This binder covers a patch of an ASCH domain-containing protein from a Candidatus Pacearchaeota archaeon, where a helix runs into a loop. The helix offers greasy and polar side chains, while the loop presents acidic groups and exposed backbone. Every structure and binding effect here is a model's prediction, and none is an experimental finding.

The target sequence is: MSESILRFAKGYKESIERGEKKITIRKGIVKDIFPYSLQRTNLGFLLKIKSVLYTTFGRVPISDYKDDGFKTHIELMQKMGEFYTDVVLEDMCTVIRFEKGG

The starting binder is an antibody Fv: VH: QVQLVQSGSELKKPGASVKVSCKASGYTRTGYKINWVRQAPGQGLEWMGWIFVAIGVTTYAQGFTGRFVFSLDTSVSTAYLQISSLKAEDTAVYYCARGGITIDDEGNPVRRLDVWGQGTTVTVSS VL: DIQMTQSPSTLSASVGDRVTITCRASQSIDTFLAWYQQKPGKAPKLLIYKASTLQSGVPSRFSGSGSGTEFTLTISSLQPDDFATYYCQQTYNERGTFGQGTKLEIK

This is the structural model for those sequences.
């Protein structure tokens, strides 16, 4: 189990619990989250990590951002701009697939 | 350290156009949002909207969806506000400001306008 | 858009006074509110974000509180440098609207 906490805005709690949100895309290289591990969150439950992909925002696979509810890379970047002061398509990111653990 | 430097004051006649510039310096990345804020003489601050520099997407406040256009020249790290068909009521100081964001312990984005340009006075008179 | 209403519009006070400025939102904005100070001829300066967190370099005589729809900015002992106009801004979403301002004048 990772010692770090994967943080989500509280509005995501129910959608994660229902299995509707199953991907998160984080700026940078998240090194302490591993496939097939249990991950602590700020939401009061664990996530079972299914996969971790390192790429750039401009190269996030179409299936990944569509599974996260975005129709285009522009929609993805608009959402990323809600969380990061400075984010560009060339930035490295970490695509994390998960399900509710436990 | 990011600084925002705006173009100089403008004196215009009704019906003309103006283009105010906002140049970012001290930072080479272009992934931030530039907000535009209007302040008419003796009045308060009025959020006009923003442009997301990374992808050129704009959002305009209610009341600013007509004659006001935000644009970019990323090659010189400069955002622009263009106002067409100028009216006397467009007389104001126009500020650009960067939207700063941090993530709190609960995962929420914490937003504020942390860097401001010095303002550009646009005077529209007959 | 979320509307922000400040009160009072103008406040007269003396050096050394404690003053309180209020800001009301048209809907709950949790704690996502910023306060700015503006002096004549100058750009606004960020004082407080997330209702109560002081920006780096802001004197400790400034404090903020509130959540939901009601917020306050307090200056515990006015200094000459504090006579200015103060604005709140909701930061709950990316359409960050301002209050109309409160002018703090020397009595």
């Amino acid at each position: 189990m990772s010692e770090s906490i994967l943080r989500f805005a509280k509005g995501y709690k129910e959608s994660i619990e229902r299995g509707e949100k199953k991907i998160t895309i984080r700026k940078g290289i998240v090194k302490d989250i591993f496939p097939y591990s249990l991950q602590r969150t700020n939401l009061g439950f664990l996530l079972k990590i299914k996969s971790v992909l390192y790429t750039t925002f401009g190269r996030v696979p179409i299936s990944d951002y569509k599974d996260d509810g975005f129709k285009t890379h522009i929609e993805l970047m608009q959402k990323m701009g809600e969380f990061y002061t400075d984010v560009v398509l060339e930035d490295m990111c970490t695509v994390i697939r998960f399900e509710k653990g436990g | 350290q990011v600084q925002l430097v705006q173009s100089g004051s403008e004196l215009k006649k009704p019906g003309a156009s103006v283009k105010v510039s906002c140049k970012a310096s001290g930072y080479t990345r272009t992934g931030y949002k530039i907000n535009w804020v209007r302040q008419a003489p003796g009045q308060g601050l009025e959020w006009m909207g923003w442009i997301f520099v990374a992808i050129g997407v704009t959002t305009y406040a209610q009341g600013f969806t007509g004659r006001f256009v935000f644009s970019l020249d990323t090659s010189v790290s400069t955002a622009y506000l263009q106002i067409s068909s100028l009216k006397a009521e467009d007389t104001a100081v126009y500020y650009c400001a960067r939207g700063g964001i941090t993530i709190d312990d609960e995962g929420n984005p914490v937003r504020r306008l942390d860097v401001w340009g010095q303002g550009t006075t646009v005077t529209v008179s007959s | 858009d979320i509307q922000m209403t400040q009160s009072p519009s103008t406040l007269s006070a003396s050096v050394g006074d404690r003053v309180t400025i209020t800001c009301r939102a048209s809907q709950s904005i949790d704690t996502f509110l910023a306060w700015y100070q503006q002096k004549p001829g100058k750009a606004p300066k960020l004082l407080i974000y997330k209702a109560s967190t002081l920006q780096s370099g802001v004197p400790s005589r400034f404090s903020g509180s509130g959540s939901g729809t009601e917020f306050t900015l307090t200056i515990s002992s006015l200094q000459p440098d504090d006579f200015a106009t103060y604005y709140c801004q909701q930061t709950y979403n990316e359409r960050g609207t301002f209050g109309q301002g409160t002018k703090l004048e020397i009595k």

Numbering runs sequentially along each chain. Binder residues are marked heavy-chain or light-chain, and unmarked residues are the target's. At the start, heavy-chain CDR-H1 meets Asp86, CDR-H2 lies against the helix, and CDR-H3 covers Phe83 through Thr85. Each round mutates the running best.

How does heavy-chain I55Y change affinity for the target? It probably raises it, and this becomes the running best. In CDR-H2, the isoleucine rests on Met77. Tyrosine keeps that contact, reaches Leu89 and hydrogen-bonds to the backbone of Val87 and Leu89, though heavy-chain Ala54 slips off Val88. A ring tipped with a hydroxyl seems well suited to greasy side chains bordered by exposed backbone.

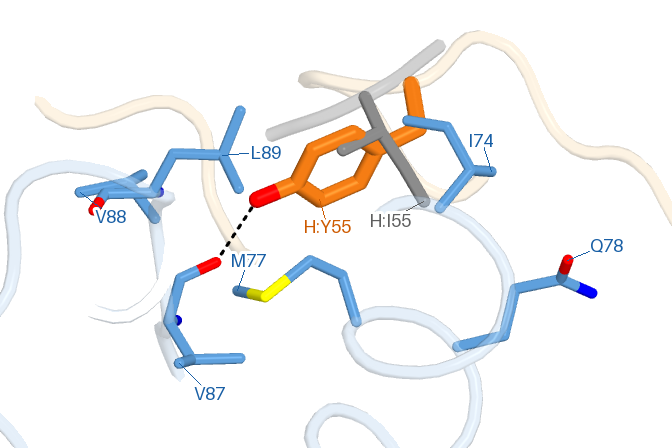
Heavy-chain I55Y near the target's Met77, Val87 and Leu89, with the old side chain gray, the new one orange and target residues blue. In every panel, a dashed line is a polar contact in that particular model; the text goes by what most predictions agree on, which may be fewer bonds.

Should we worry about heavy-chain F52Q? Yes, binding is predicted to worsen, so phenylalanine stays. Its CDR-H2 ring lies against Met77, Gln78 and Gly81, which glutamine only grazes. Heavy-chain Tyr55 gains contact with Val88 but loses its bond to Val87. Glycine leaves an open spot on a helix, and a flexible polar side chain probably covers it less well.

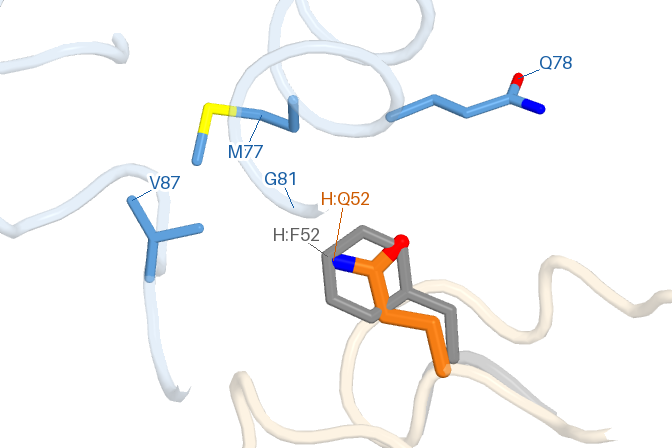
Heavy-chain F52Q beside the target's Met77, Gln78, Gly81 and Val87.

Does heavy-chain F52L strengthen binding? No, predicted binding gets far weaker, and the mutation is dropped. The ring's fit on the helix gives way to a complex that cannot be modelled with confidence. Leucine is hydrophobic too, so greasiness alone seems insufficient here.

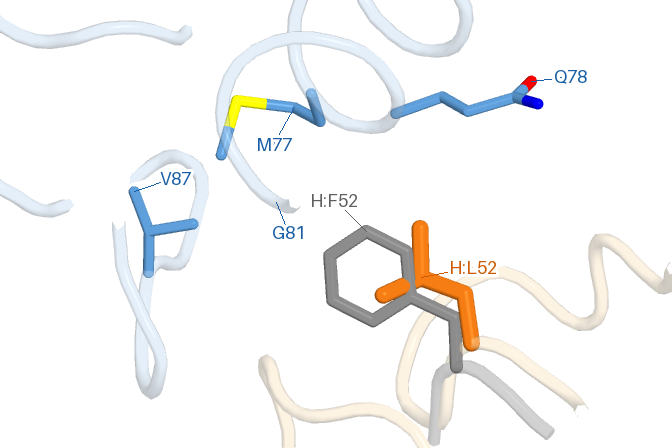
Heavy-chain F52L with the target's Met77, Gln78, Gly81 and Val87.

Imagine the running best with heavy-chain G56A/G99P. How would its affinity compare? It is predicted to be higher, and both mutations carry forward. The contacts don't explain why. Heavy-chain position 56, in CDR-H2, makes no lasting contact either way, and position 99, in CDR-H3, just brushes Thr85 before and after. Heavy-chain Arg98 and Ile101 even lose contact with Thr85 and Glu82, respectively. Replacing flexible glycines may steady the loops.

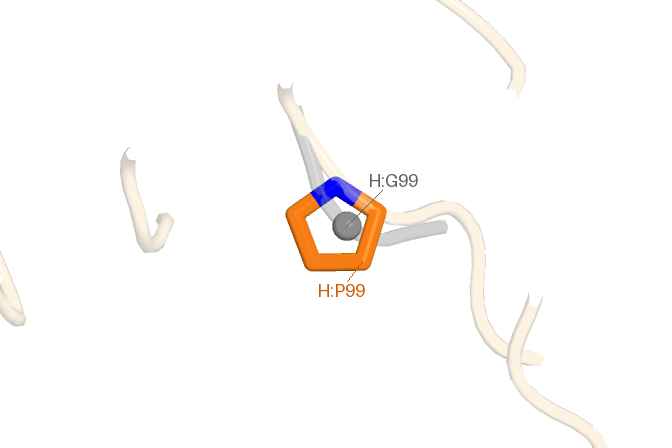
Heavy-chain G99P, with no target residue close enough to draw.

What happens to affinity when heavy-chain Y27W/E106P is introduced? Predicted affinity falls sharply, and the pair is discarded. The CDR-H1 tyrosine sits against Asp86 and hydrogen-bonds to it, while the CDR-H3 glutamate bonds to Asn42 through its backbone. The variant has no reliable placement. Tryptophan lacks the hydroxyl and proline lacks a backbone NH, so either could be responsible.

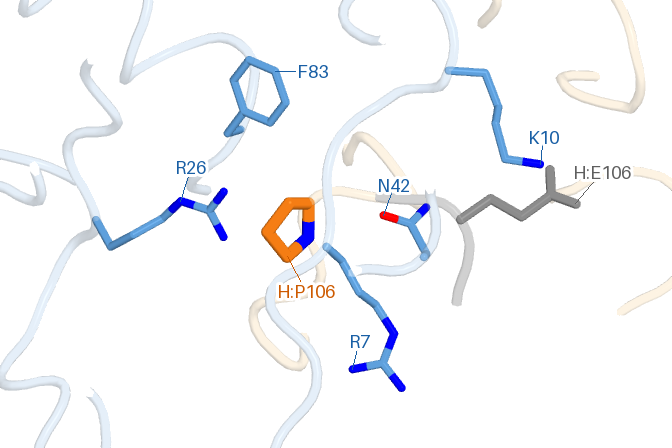
Heavy-chain E106P, laid onto the earlier design's pose, near the target's Arg7, Asn42 and Phe83.

How does heavy-chain Y32H/D104E affect affinity? It probably lowers it a great deal, so neither mutation is kept. The CDR-H1 tyrosine only skims Thr85 and Asp86, and the CDR-H3 aspartate skims Arg7, yet the variant's binding geometry is uncertain. Such light contacts don't account for the loss; one or both residues may support loop shape.

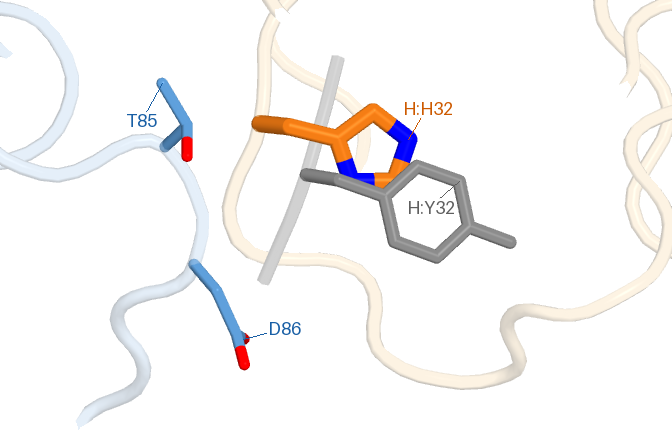
Heavy-chain Y32H next to the target's Thr85 and Asp86.

Is heavy-chain A54S/Y55I cause for concern? No, it seems to leave predicted binding about the same, and the running best stands. Isoleucine gives up the tyrosine's packing and hydrogen bond at Leu89, settling on Ile74 and Met77. Serine, where alanine only grazes Val88, nestles against it and bonds to the Val87 backbone. Heavy-chain Lys33 also gains a bond to Gly81, and heavy-chain Phe52 trades Met77 for Val87. The serine hydroxyl may make up for the one lost with tyrosine.

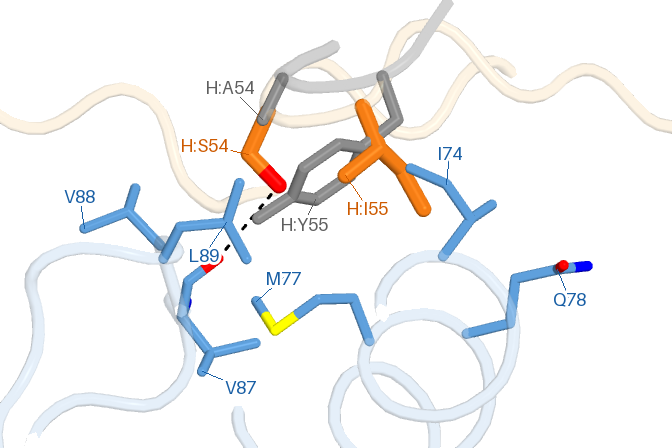
Heavy-chain A54S/Y55I among the target's Ile74, Met77, Val87, Val88 and Leu89.

Does heavy-chain Y32Q/D105G tighten binding? No, modelled binding is much weaker, and the pair is set aside. The tyrosine lightly touches Thr85 and Asp86, and the CDR-H3 aspartate's backbone bonds to Arg7. No dependable complex emerges afterward. Glycine could keep that bond but may loosen the loop. Suspicion also returns to heavy-chain Tyr32, though it is never changed alone.

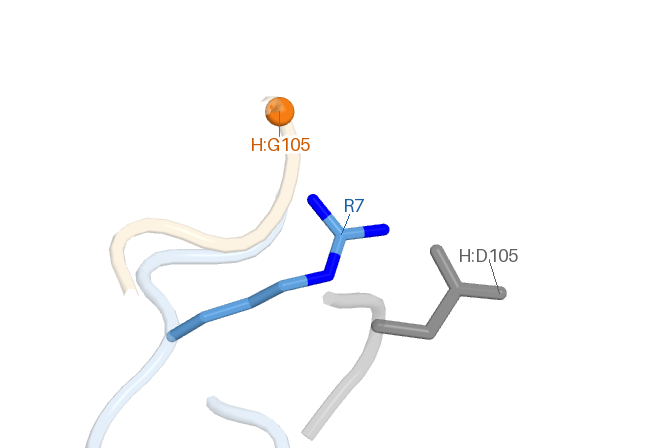
Heavy-chain D105G, laid onto the earlier design's pose, beside the target's Arg7.

Suppose the only difference is heavy-chain A56G. How would affinity compare? It is predicted to be roughly unchanged, so alanine stays. Neither residue makes steady contact with the target. Since this undoes half of G56A/G99P at no clear cost, the proline probably supplied that earlier gain.

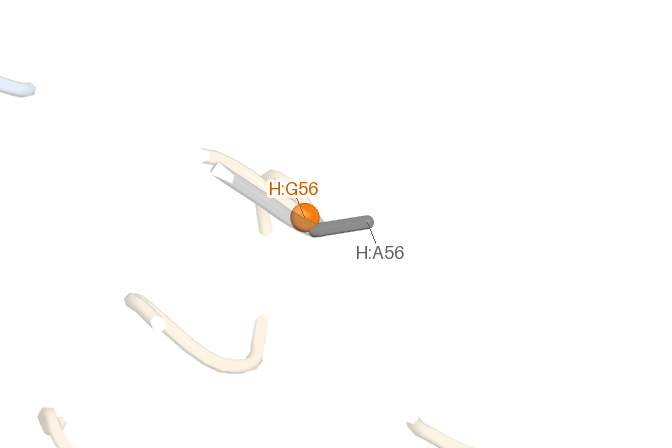
Heavy-chain A56G, with no target residue near enough to show.

What happens with heavy-chain Y27V/G31D? Computed affinity drops steeply, and both are rejected. The tyrosine holds Asp86, while the CDR-H1 glycine uses its backbone to bond with Asp86 and Val87. The variant cannot be placed confidently. Valine offers no hydrogen-bonding side chain, and aspartate would bring negative charge toward an acidic loop. Both are plausible causes.

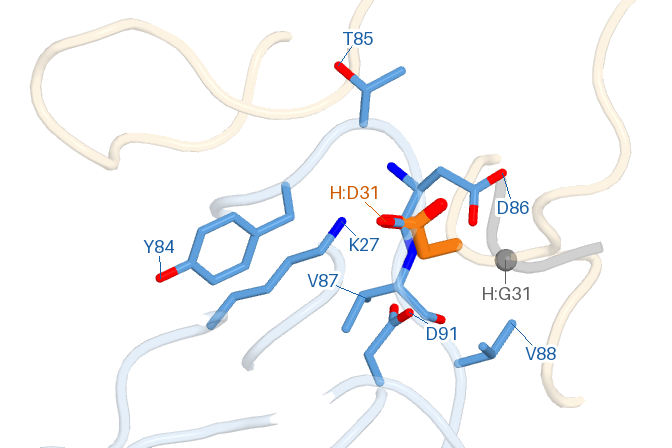
Heavy-chain G31D, laid onto the earlier design's pose, near the target's Thr85, Asp86, Val87 and Asp91.

How does heavy-chain G31A/F52I change affinity? It probably lowers it greatly, leaving the running best in place. The glycine bonds to the target loop and the phenylalanine covers the helix, but their replacements yield no trustworthy pose. Even a methyl group might crowd that close backbone approach, although losing the ring could be enough by itself.

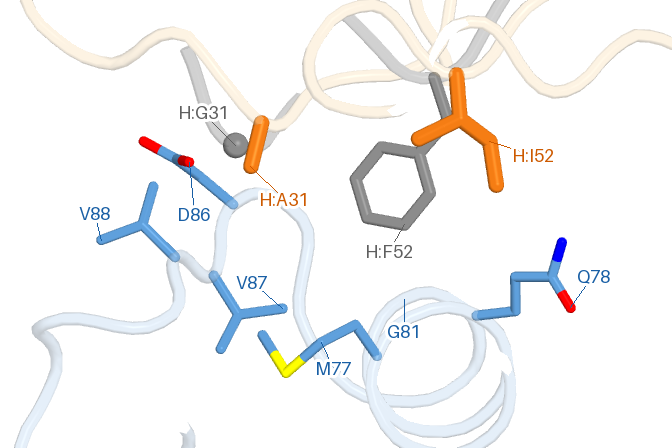
Heavy-chain G31A/F52I with the target's Met77, Gln78, Gly81, Asp86 and Val87.

Should we be wary of heavy-chain V57F/I103P? Yes, binding is predicted to suffer badly, and neither carries forward. In CDR-H2, phenylalanine adds Ile74 to the valine's contact with Gln78, but heavy-chain Phe52 loses its hold on Met77, Gln78 and Gly81. In CDR-H3, proline gives up the isoleucine's packing against Phe83. A new bond from heavy-chain Arg111 to the Glu82 backbone apparently cannot compensate. The added ring may displace its neighbor, though proline could also reshape the interface.

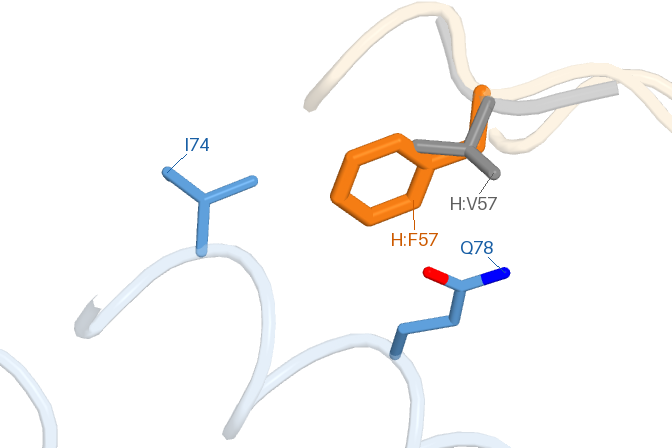
Heavy-chain V57F beside the target's Ile74 and Gln78.

Does heavy-chain P99L/light-chain Y92D strengthen binding? Yes, it is predicted to, and the pair joins the running best. The light-chain tyrosine in CDR-L3 has no stable contact, whereas aspartate forms a salt bridge with Lys10. Leucine, like proline, only brushes Thr85. Nearby, heavy-chain Arg98 regains Thr85, heavy-chain Ile101 regains Glu82, and heavy-chain Lys33 bonds to the Gly81 backbone. The charge pairing is an attractive explanation, but neither mutation is tested alone.

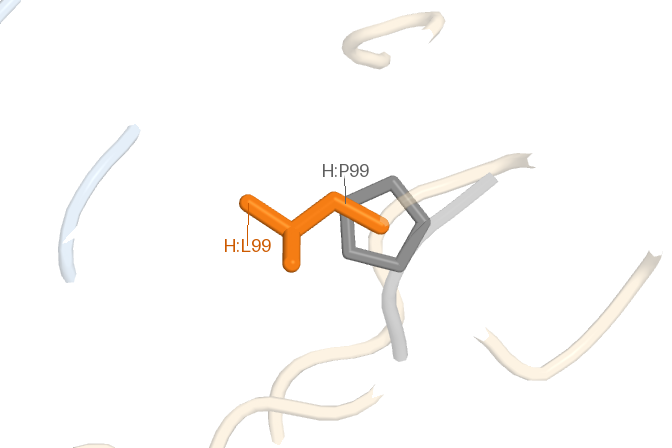
Heavy-chain P99L, with no target residue within drawing distance.

Picture the running best with heavy-chain Y27H/F52I. How would it compare? Its predicted affinity is far lower, so it is passed over. Histidine loses the tyrosine's grip on Asp86, and isoleucine keeps only Gln78 from the ring's footprint. Heavy-chain Gly31 and Tyr55 lose their bonds to Val87, and heavy-chain Lys33 stops packing against Gly81. Shortening both side chains seems to loosen the surrounding interface.

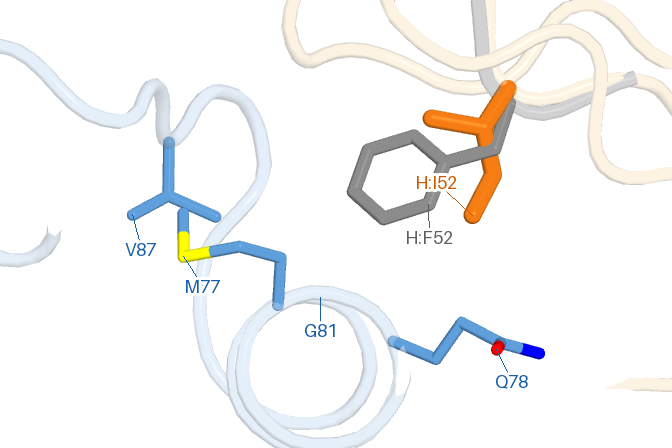
Heavy-chain F52I facing the target's Met77, Gln78, Gly81 and Val87.

What happens when heavy-chain Y55L/R98S goes in? Predicted affinity falls a long way, and the pair is dropped. The tyrosine spans Ile74, Met77 and Leu89 while bonding to the loop backbone, and the CDR-H3 arginine leans on Thr85. With both replaced, the binder's position is uncertain. Leucine has no hydroxyl and serine has little reach, but the blame cannot be divided.

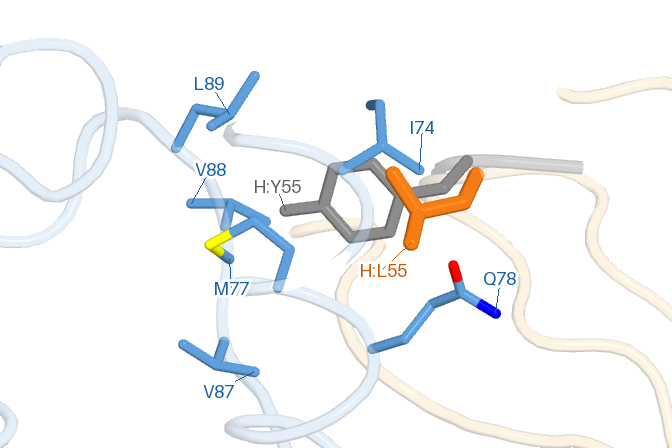
Heavy-chain Y55L near the target's Ile74, Met77, Val87 and Leu89.

How does heavy-chain F52V alter affinity? It probably lowers it, and phenylalanine is retained. Valine keeps none of the ring's steady contacts with the helix. Heavy-chain Lys33 also loses its packing on Gly81, and heavy-chain Tyr55 its bond to Val87. Glutamine, leucine and valine all lack a broad, flat face, which may be what this spot needs, though the contacts don't explain why leucine fares worst.

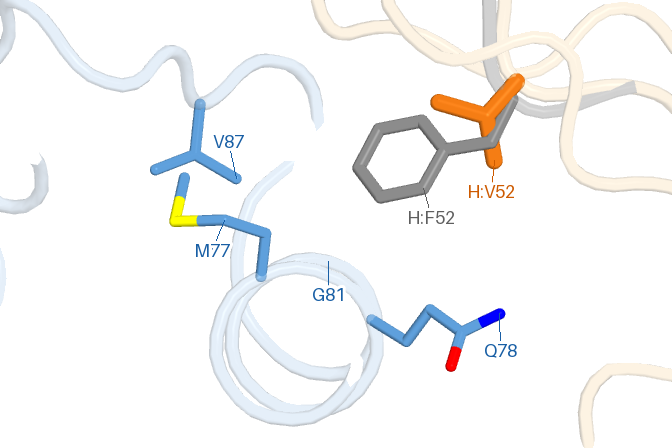
Heavy-chain F52V with the target's Met77, Gln78, Gly81 and Val87.

The best design overall carries heavy-chain I55Y/G56A/G99L and light-chain Y92D. It is predicted to bind far better than the start, through a confidently modelled interface.

Its sequence is: VH: QVQLVQSGSELKKPGASVKVSCKASGYTRTGYKINWVRQAPGQGLEWMGWIFVAYAVTTYAQGFTGRFVFSLDTSVSTAYLQISSLKAEDTAVYYCARLGITIDDEGNPVRRLDVWGQGTTVTVSS VL: DIQMTQSPSTLSASVGDRVTITCRASQSIDTFLAWYQQKPGKAPKLLIYKASTLQSGVPSRFSGSGSGTEFTLTISSLQPDDFATYYCQQTDNERGTFGQGTKLEIK

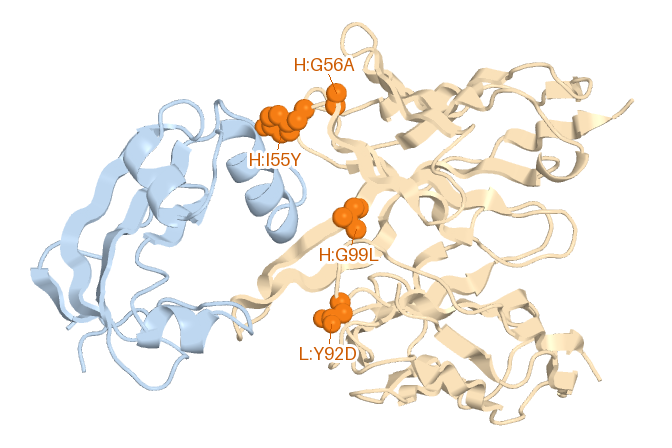
The whole final complex, with the target pale blue, the binder pale orange and side chains that differ from the start as orange spheres.

So what does this target want? On the helix, the predictions favor an aromatic ring at heavy-chain 52, covering Met77, Gln78 and Gly81. Beside it, they favor a hydroxyl that reaches the loop backbone, from heavy-chain Tyr55 or, about equally, heavy-chain Ser54 paired with isoleucine at 55. The best design meets the acidic loop with heavy-chain Tyr27, Arg29 and a close-fitting Gly31, and covers Phe83 with hydrophobic heavy-chain Ile101, Ile103 and Pro109. Acidic light-chain Asp30 and Asp92 pair with Lys10. Heavy-chain 99 appears to prefer proline or leucine to glycine, while heavy-chain 56 accepts glycine or alanine.

The predictions argue most clearly against giving up the ring at heavy-chain 52. On evidence from paired mutations only, they also discourage replacing heavy-chain Tyr27, Gly31 or Tyr32, adding bulk at heavy-chain 57, shortening heavy-chain Arg98, or disturbing heavy-chain 103 to 106, especially with proline or glycine.